# Designing a Binder for a Helix-and-Strand Surface on an NAD(P)-Binding Domain

The surface in question is built from a helix and a neighbouring strand. From the helix come Thr4, Asn6, Ala7, Met8, Gln10 and Ala11; from the strand, Arg15 through Met19. Met54, Leu114 and Leu117, from other helices, extend the patch. Most of it is greasy, with some polar groups along the helix. It belongs to an NAD(P)-binding domain-containing protein from Euteleostomi, the bony vertebrates, and the chain shown may be only one domain of it.

Target sequence: MKATVNAMKQAKVNRIIAMSSWFSEPNSSTNAGYMVRFLILPMIRSLMNNMYEMETVLSKTEDINWTVVRPSGLTNEPATAKEFLTHEGYFVPYPSEGRLETSISRADVARFMLSLLNSSAWDRKGVSMTTK

The binder is a 69-residue miniprotein. Its first helix lies against the target helix, and its fourth strand pairs with the target strand through backbone hydrogen bonds. Everything said here about structure and binding is the output of structure prediction, not of any experiment.

Starting binder, the first reference: SLRLVERQAERAARAFARQTGRPTRARVEPEPGTPYAVVEIRYVDDPNDVQHFVGDRATGDLAFLILPH

Structure prediction before any mutation:
């Protein structure tokens, strides 16, 4: 990561958009459902820890305009025109009413990441997201 | 223009080569229907080791994309 950041500075590439995931921070899943906490996350914890290490390095970089995108469970479905639901955190909080989408296609995540190229809303922040 | 993105991609490839000591090669492809181009910087010694960017064809500005495997 540090050699990459140094190369970006030399090339005057000031924008990083990094894909991580919901629950990348180890303690962020304490309020998640039982299946997520005790079955799914342990099976993929090593991958999540690597993503969290990446996020930590980025957050300490002062000269780079970073955004960390934390999508819900990834699928390979086609892109949609659905609006995004976003939250500054490690998952999108469950609503008191209605349903929360717990998956999102890679194509829709790409659509969201492209929108960040001309928006400052998430400059130097981590954003958890899914579709509405 | 695509040429603006190509120029910035070559600059980035040189920066990655300098910082890593590994020769690099840039590849730039326009993304149809968008104002963007896809940029790949590959290491000559390991073509599966790819750095991904998106370039804005209007300005030449690059954004680095860190994607999961």
């Amino acid at each position: 990561m540090k050699a990459t950041v140094n190369a970006m500075k030399q090339a005057k590439v000031n924008r990083i958009i990094a894909m991580s995931s919901w629950f990348s921070e180890p303690n962020s899943s304490t309020n998640a459902g039982y299946m997520v906490r005790f079955l799914i996350l342990p099976m993929i914890r090593s991958l999540m820890n690597n993503m969290y290490e990446m996020e930590t390095v980025l957050s300490k970089t002062e000269d780079i305009n970073w955004t960390v995108v934390r999508p819900s469970g990834l699928t390979n479905e086609p892109a949609t025109a659905k609006e995004f639901l976003t939250h500054e955190g490690y998952f999108v909080p469950y609503p008191s009413e209605g349903r929360l989408e717990t998956s999102i296609s890679r194509a829709d995540v790409a659509r969201f990441m492209l929108s960040l190229l001309n928006s400052s809303a998430w400059d130097r922040k981590g954003v958890s997201m899914t579709t509405k | 223009s695509l040429r603006l993105v190509e120029r910035q991609a070559e600059r980035a490839a040189r920066a990655f080569a300098r910082q890593t000591g590994r020769p690099t090669r840039a590849r730039v492809e326009p993304e149809p229907g968008t104002p963007y181009a896809v940029v790949e910087i590959r290491y000559v010694d390991d073509p599966n080791d790819v750095q991904h960017f998106v370039g804005d064809r209007a300005t030449g500005d690059l954004a680095f994309l860190i994607l999961p495997h």

## Strand 4 and the first helix

Is Phe64 to Leu likely to be harmful to binding? No, the prediction is neutral, and the reference stays as it is. Phe64 sits on the binder's strand 4, against the target's Thr4, Met8 and Ile16. Leu64 keeps Met8 and Ile16 but gives up Thr4, while the backbone hydrogen bonds to Arg15 and Ile17 remain. Leucine is smaller but still greasy, which may be why little changes.

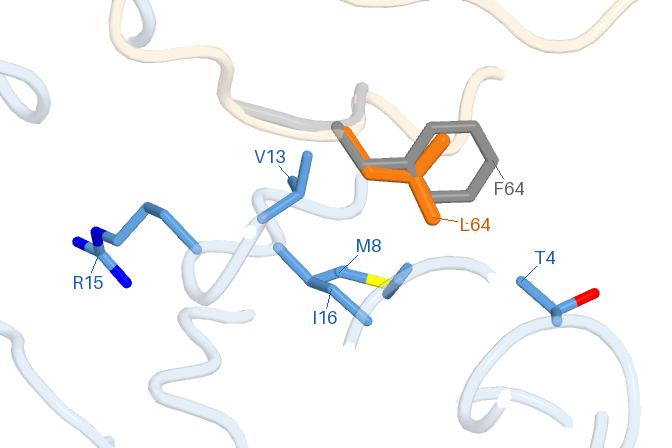
Phe64 to Leu, with the old side chain in gray, the new one in orange and the target's Thr4, Met8, Val13, Arg15 and Ile16 in blue. Here and below, any dashes link polar atoms that lie close in one sampled model; only those that persist from model to model count as bonds in the text.

Does pairing Ala15 to Lys with Tyr36 to Phe improve binding, or is it a liability? It's a large liability by prediction, and neither edit is kept. Ala15, on helix 1, rests against the target's Ala7, Gln10 and Ala11; Tyr36, on strand 2, touches Leu117. With both changed, the model finds no placement it trusts. A long, charged lysine probably suits that close helix contact badly, though the pair can't say which edit matters more.

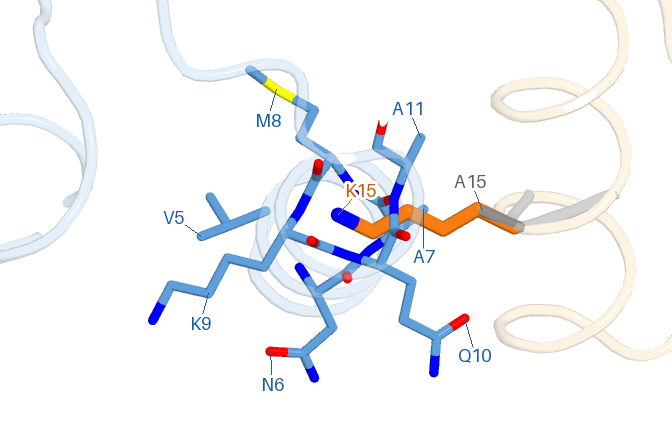
Ala15 to Lys, laid onto the earlier design's pose, near the target's Ala7, Gln10 and Ala11.

Would Arg11 to Lys together with Ala15 to Arg be a gain or a loss? Seemingly a heavy loss, as modelled, so the reference is unchanged. Both residues are on helix 1. Arg11 lies against the target's Ala11, with the like-charged Lys12 nearby, and Ala15 is as before. Again no trustworthy pose remains. Lys11 keeps the positive charge, so the bulk and charge of Arg15 look the likelier problem, but the two edits aren't separated.

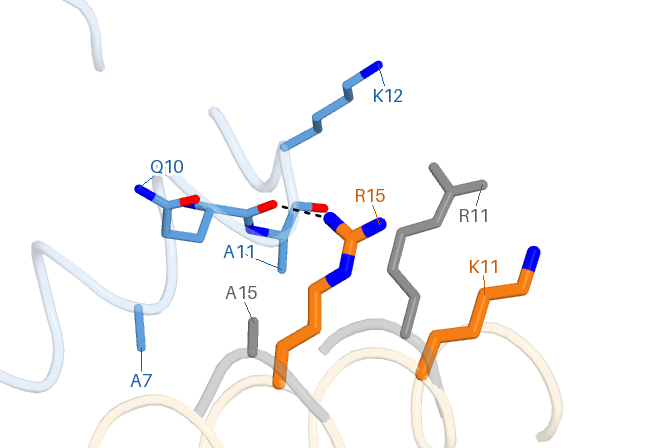
Ala15 to Arg and Arg11 to Lys, beside the target's Ala7, Gln10, Ala11 and Lys12.

Is Phe16 to Leu, one position along helix 1, likely to be harmful? No, it is likely beneficial, and by a wide predicted margin; Leu16 is carried forward in a new reference. Phe16 touched the target's Thr4 and Ala7. Leu16 holds both and adds Met8, which Phe53 of the binder now reaches too. A slimmer, flexible aliphatic chain probably fits this spot better than an aromatic ring.

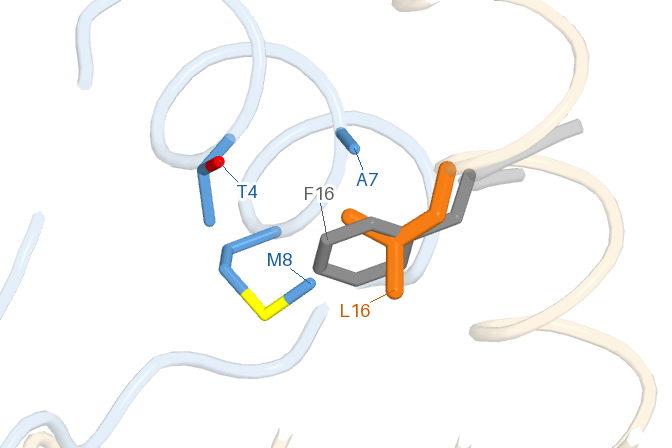
Phe16 to Leu, with the target's Thr4, Ala7 and Met8.

On that new reference, do Ala15 to Ile and Leu62 to Phe improve binding, or are they a liability? Together they're a severe predicted liability, and both are dropped. Ala15 now touches just Ala7 of the target, and Leu62, on strand 4, touches Val13. The variant has no reliable pose. Both edits add greasy bulk, so crowding is a plausible cause, but the blame can't be divided between them.

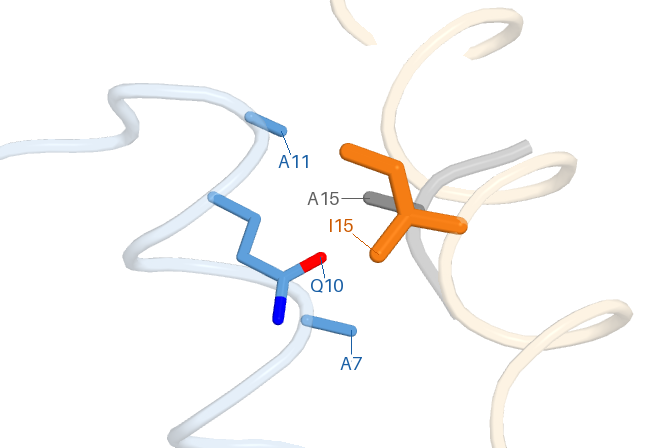
Ala15 to Ile, near the target's Ala7, Gln10 and Ala11.

## The middle strands and a nearby loop

Is swapping the rings, Tyr36 to Phe and Phe53 to Tyr, a gain or a loss? Seemingly a large loss, according to the model, and the reference stands. Phe36, on strand 2, keeps the target's Leu117 and picks up Leu114. Tyr53, on strand 3, keeps Val13 but loses Met8, and the binder's Leu16 loses Met8 as well. Gln51 gains a hydrogen bond to Thr4, which evidently doesn't compensate. The added hydroxyl of Tyr53 may sit poorly beside greasy neighbours, though the edits were tried only as a pair.

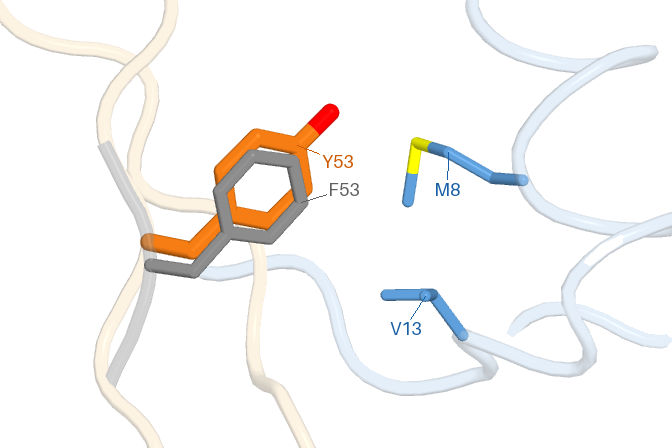
Phe53 to Tyr, with the target's Met8 and Val13.

Is Val44 to Leu, in a binder loop, likely to be harmful? No, likely neutral as predicted, and the reference keeps Val44. Neither side chain has a lasting contact with the target. Elsewhere, Ile66 of the binder loses its touch on Met54, with no evident effect on the outcome. One greasy residue replaces another away from the interface, so a small effect is unsurprising.

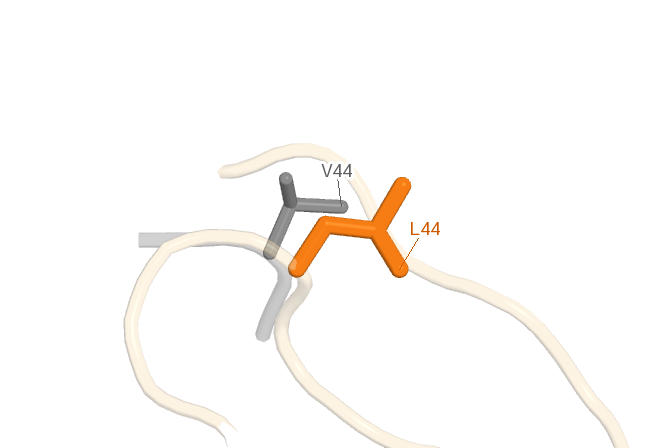
Val44 to Leu, with no target residue close enough to be drawn.

Does Phe53 to Lys improve binding, or is it a liability? It's a large liability in the prediction, and here a single edit carries the whole effect. The reference's Phe53 lies against the target's Met8 and Val13. With Lys53, the model can't settle on a pose. The likely reason is that a charged chain replaces an aromatic one where the neighbours are greasy.

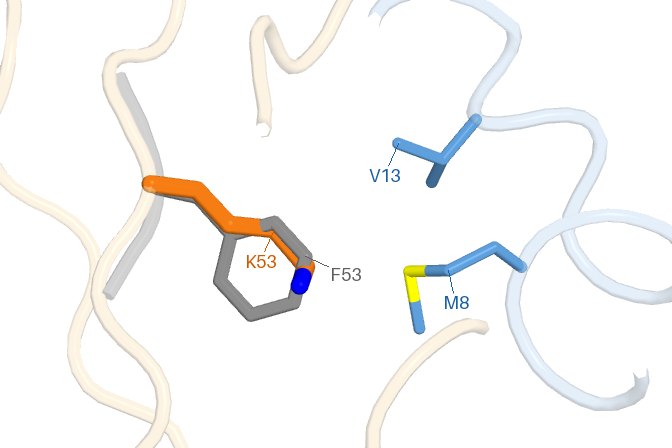
Phe53 to Lys, laid onto the earlier design's pose, by the target's Met8 and Val13.

## Where strand 4 meets helix 1

Would Leu62 to Thr with Phe64 to Ile be a gain or a loss? Seemingly a steep loss, by the model's reckoning, and both edits are discarded. In the reference, Leu62 covers the target's Val13, while Phe64 covers Thr4, Met8 and Ile16. The variant has no dependable pose. Threonine is smaller and more polar than leucine, and isoleucine lacks the phenylalanine ring, so the strand probably loses greasy cover. How much each edit costs is unknown.

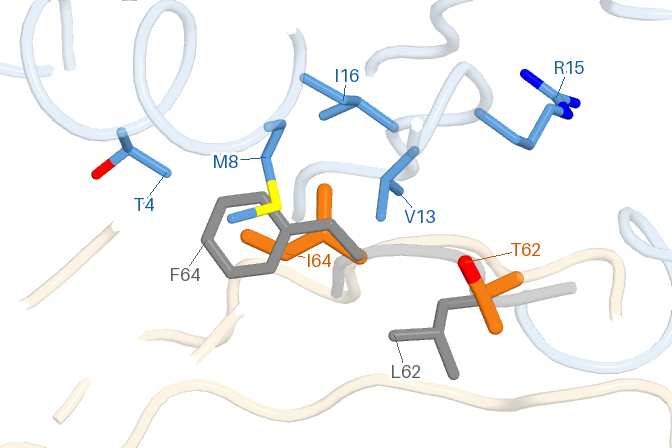
Phe64 to Ile and Leu62 to Thr, with the target's Thr4, Met8, Val13, Arg15 and Ile16.

Are Leu16 to Ile and Phe64 to Tyr, made together, likely to be harmful? Yes, likely harmful, and the reference is kept over this predicted step down. Ile16 holds the target's Ala7 and Met8 but loses Thr4. Tyr64 keeps every contact Phe64 had, including the backbone hydrogen bonds. Val54 of the binder gains Leu114, while Gln19 loses Ala3. The lost Thr4 contact hints at position 16, but this pair alone can't settle it.

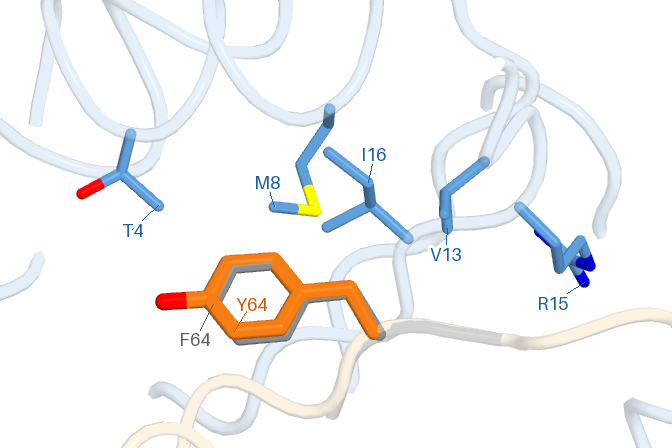
Phe64 to Tyr, with the target's Thr4, Met8, Val13, Arg15 and Ile16.

## The polar positions, 19 and 51

Do Gln19 to Glu and Gln51 to Glu improve binding, or are they a liability? Together they improve it, the model predicts, and both go into a new reference. Gln19, on helix 1, touches the target's Ala3, Asn6, Ala7 and Gln10 and hydrogen-bonds to Gln10; Glu19 does exactly the same. Residue 51, on strand 3, only grazes Thr4 either way. The edits add two negative charges, but the contacts don't show why that helps, and the credit has to be shared.

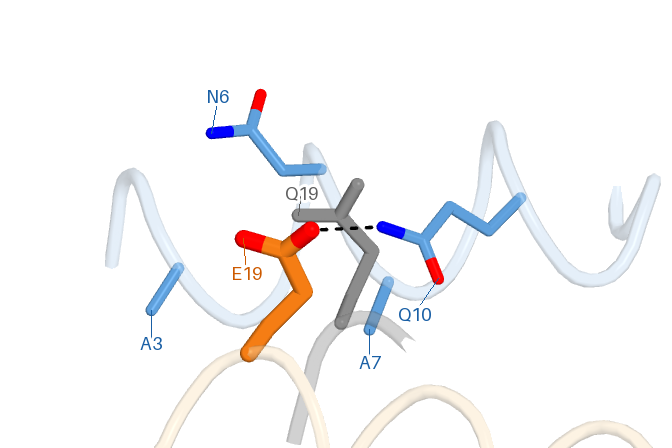
Gln19 to Glu, with the target's Ala3, Asn6, Ala7 and Gln10.

## Back along strand 4 and helix 1

Tried on this newer reference, is Phe64 to Leu a gain or a loss? Seemingly a loss this time, in the prediction, so Phe64 stays. Both side chains touch the target's Met8 and Ile16, and both keep the backbone hydrogen bonds to Arg15 and Ile17. The contacts therefore don't explain the drop, nor why the same edit was neutral on the starting design.

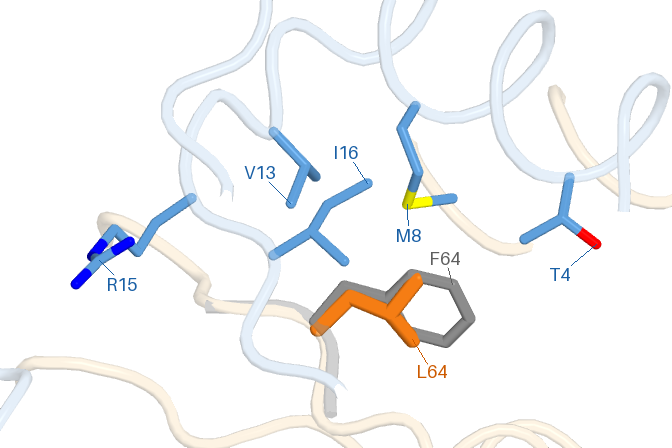
Phe64 to Leu on the newer reference, with the target's Thr4, Met8, Val13, Arg15 and Ile16.

Is Ala63 to Asp, also on strand 4, likely to be harmful? Yes, likely harmful as modelled, and Ala63 is retained. Ala63 touches the target's Arg15. Asp63 forms a salt bridge with Arg15 and a hydrogen bond to Asn14, and also touches Ile17 and Leu117. Yet Phe53 and Leu62 of the binder both lose Val13. The new polar contacts probably don't repay that lost greasy packing.

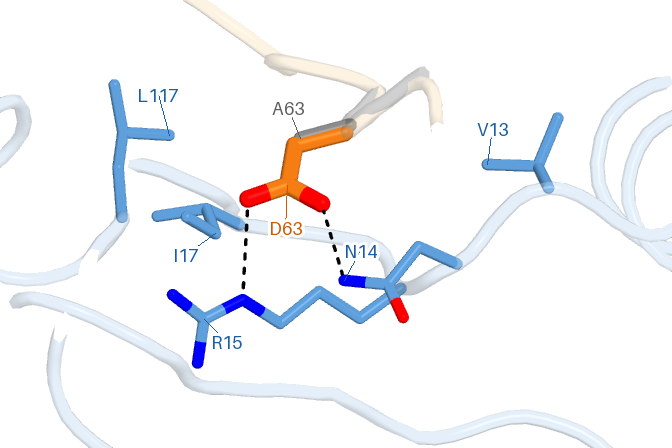
Ala63 to Asp, among the target's Val13, Asn14, Arg15, Ile17 and Leu117.

Does Leu16 to Ile, now on its own, improve binding, or is it a liability? It's a liability by prediction, and Leu16 stays in the reference. Ile16 keeps the target's Ala7 and Met8 but drops Thr4, just as it did alongside Tyr64. The two side chains are equally greasy and equal in size, so shape is the likely difference: isoleucine branches closer to the backbone.

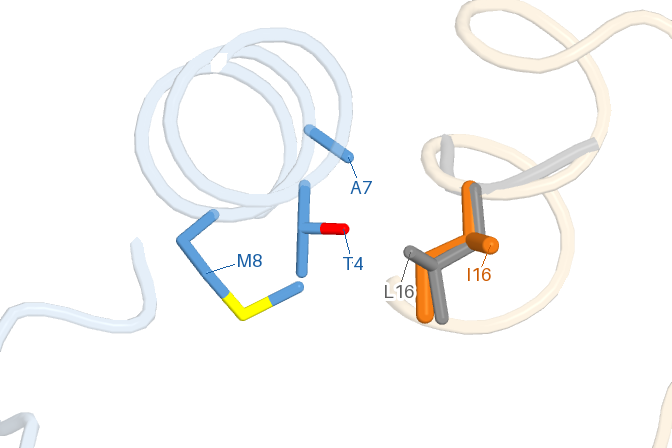
Leu16 to Ile, with the target's Thr4, Ala7 and Met8.

Would Asp61 to Arg plus Phe64 to Leu be a gain or a loss? Seemingly a loss, the model suggests, and neither edit is adopted. Residue 61, on strand 4, has no lasting contact with the target as Asp or as Arg. Leu64 keeps the contacts of Phe64. Since Leu64 alone was also predicted to be worse, it may account for the result, and any effect of Arg61 stays unresolved.

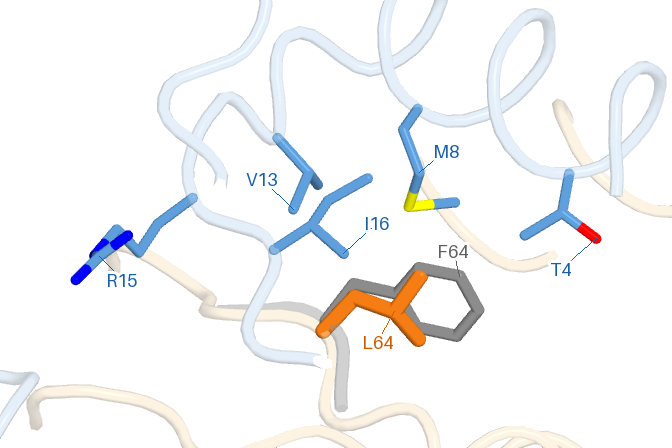
Phe64 to Leu from the variant that also carries Arg61, with the target's Thr4, Met8, Val13, Arg15 and Ile16.

## The edges: strand 2, strand 3 and the tail

Is Tyr43 to His likely to be harmful? Yes, likely harmful, and the prediction leaves Tyr43 in place. Tyr43, on strand 2, only skims the target's Thr4, and His43 loses even that. The binder's Leu16 also loses Met8. Histidine's smaller ring probably covers less here.

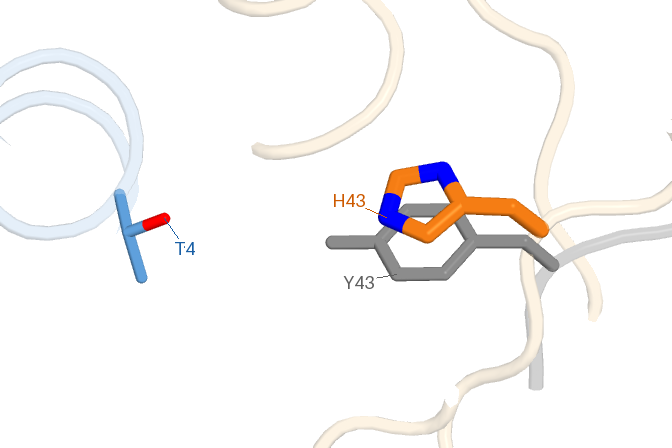
Tyr43 to His, near the target's Thr4.

Do Val54 to Ala and Phe64 to Leu improve binding, or are they a liability? They're a liability in the model, and both are set aside. Ala54, on strand 3, still touches the target's Leu117, and Leu64 keeps its contacts. Around them, though, Leu16 and Phe53 lose Met8 and Ile66 loses Met54, while Glu31 and Tyr36 gain Leu114 and Ala63 gains Ile17. The smaller alanine may loosen the packing, but Leu64 alone was already unfavorable.

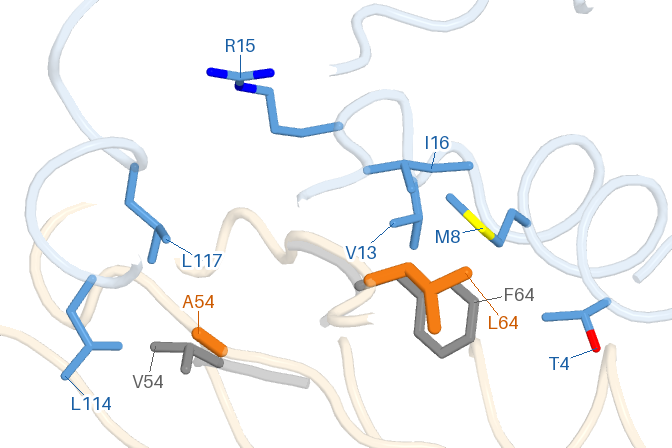
Phe64 to Leu and Val54 to Ala, with the target's Thr4, Met8, Val13, Arg15, Ile16, Leu114 and Leu117.

Are Asp49 to Gln and His69 to Tyr, as a pair, a gain or a loss? Seemingly a large loss, as computed, and the reference is unchanged. Asp49, on strand 3, and His69, at the chain's end, have no lasting contact with the target. Gln49 has none either, while Tyr69 reaches the target's Leu47. One added contact doesn't explain so large a drop, and the cause is unclear.

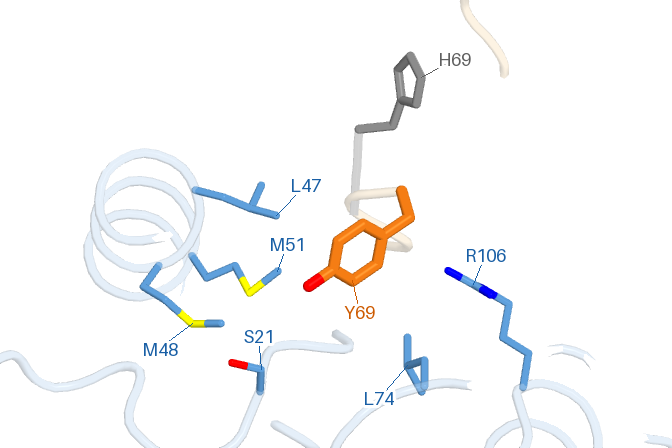
His69 to Tyr, with the old binder laid onto the new pose, near the target's Ser21, Leu47, Met48, Met51, Leu74 and Arg106.

Is Ala58 to Asp with Phe64 to Leu likely to be harmful? Yes, likely harmful by prediction, and neither edit is kept. Residue 58 lies in a loop with no lasting contact with the target before or after, and Leu64 repeats the contacts of Phe64. The drop again resembles that of Leu64 alone, so nothing definite can be said about Asp58.

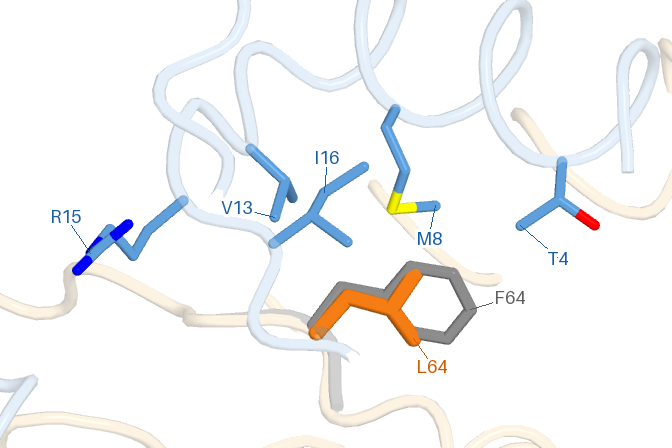
Phe64 to Leu from the variant that also carries Asp58, with the target's Thr4, Met8, Val13, Arg15 and Ile16.

The best design overall is therefore the starting binder with Leu16, Glu19 and Glu51, and it is predicted to bind far better than the start.

Final binder: SLRLVERQAERAARALARETGRPTRARVEPEPGTPYAVVEIRYVDDPNDVEHFVGDRATGDLAFLILPH

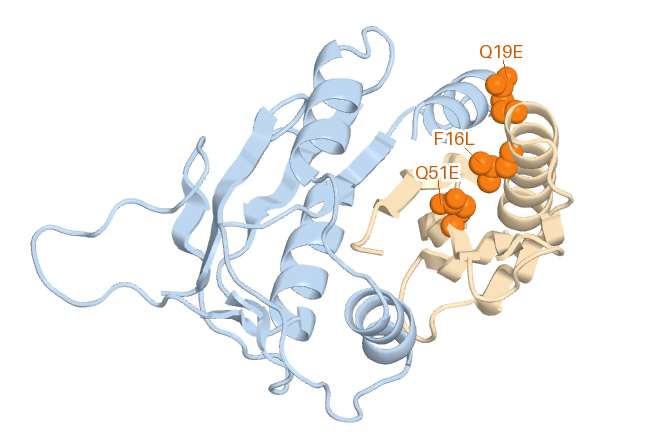
The whole final complex, with the target in pale blue, the binder in pale orange and the side chains that differ from the start as orange spheres.

## What this surface wants from a binder

The predictions favor a greasy core supported by strand pairing. On the binder's helix 1, position 16 wants leucine, which reaches Thr4, Ala7 and Met8 of the target; phenylalanine and isoleucine each did worse. Position 15 seems to want a small alanine: lysine, arginine and isoleucine all came with large predicted losses, though always beside another edit.

On the strands, Phe53 should stay aromatic and nonpolar against Met8 and Val13. Lysine there is strongly disfavored, and tyrosine is doubtful, having been tried only in a pair. Phe64 is the safer choice at its position, since leucine was neutral at first but worse on the improved design. Leu62 is best left alone, because both variants that changed it lost their pose, although each had a second edit. Tyr43 is favored over histidine despite its slight contact.

Polar groups suit the rim better than the core. Glutamate at 19 and 51 is favored as a pair, with the shares unknown. At position 63, alanine is preferred to aspartate, a reminder that a new salt bridge may not pay for lost greasy packing. What to avoid, then, is charge among the greasy contacts and extra bulk where the helices meet.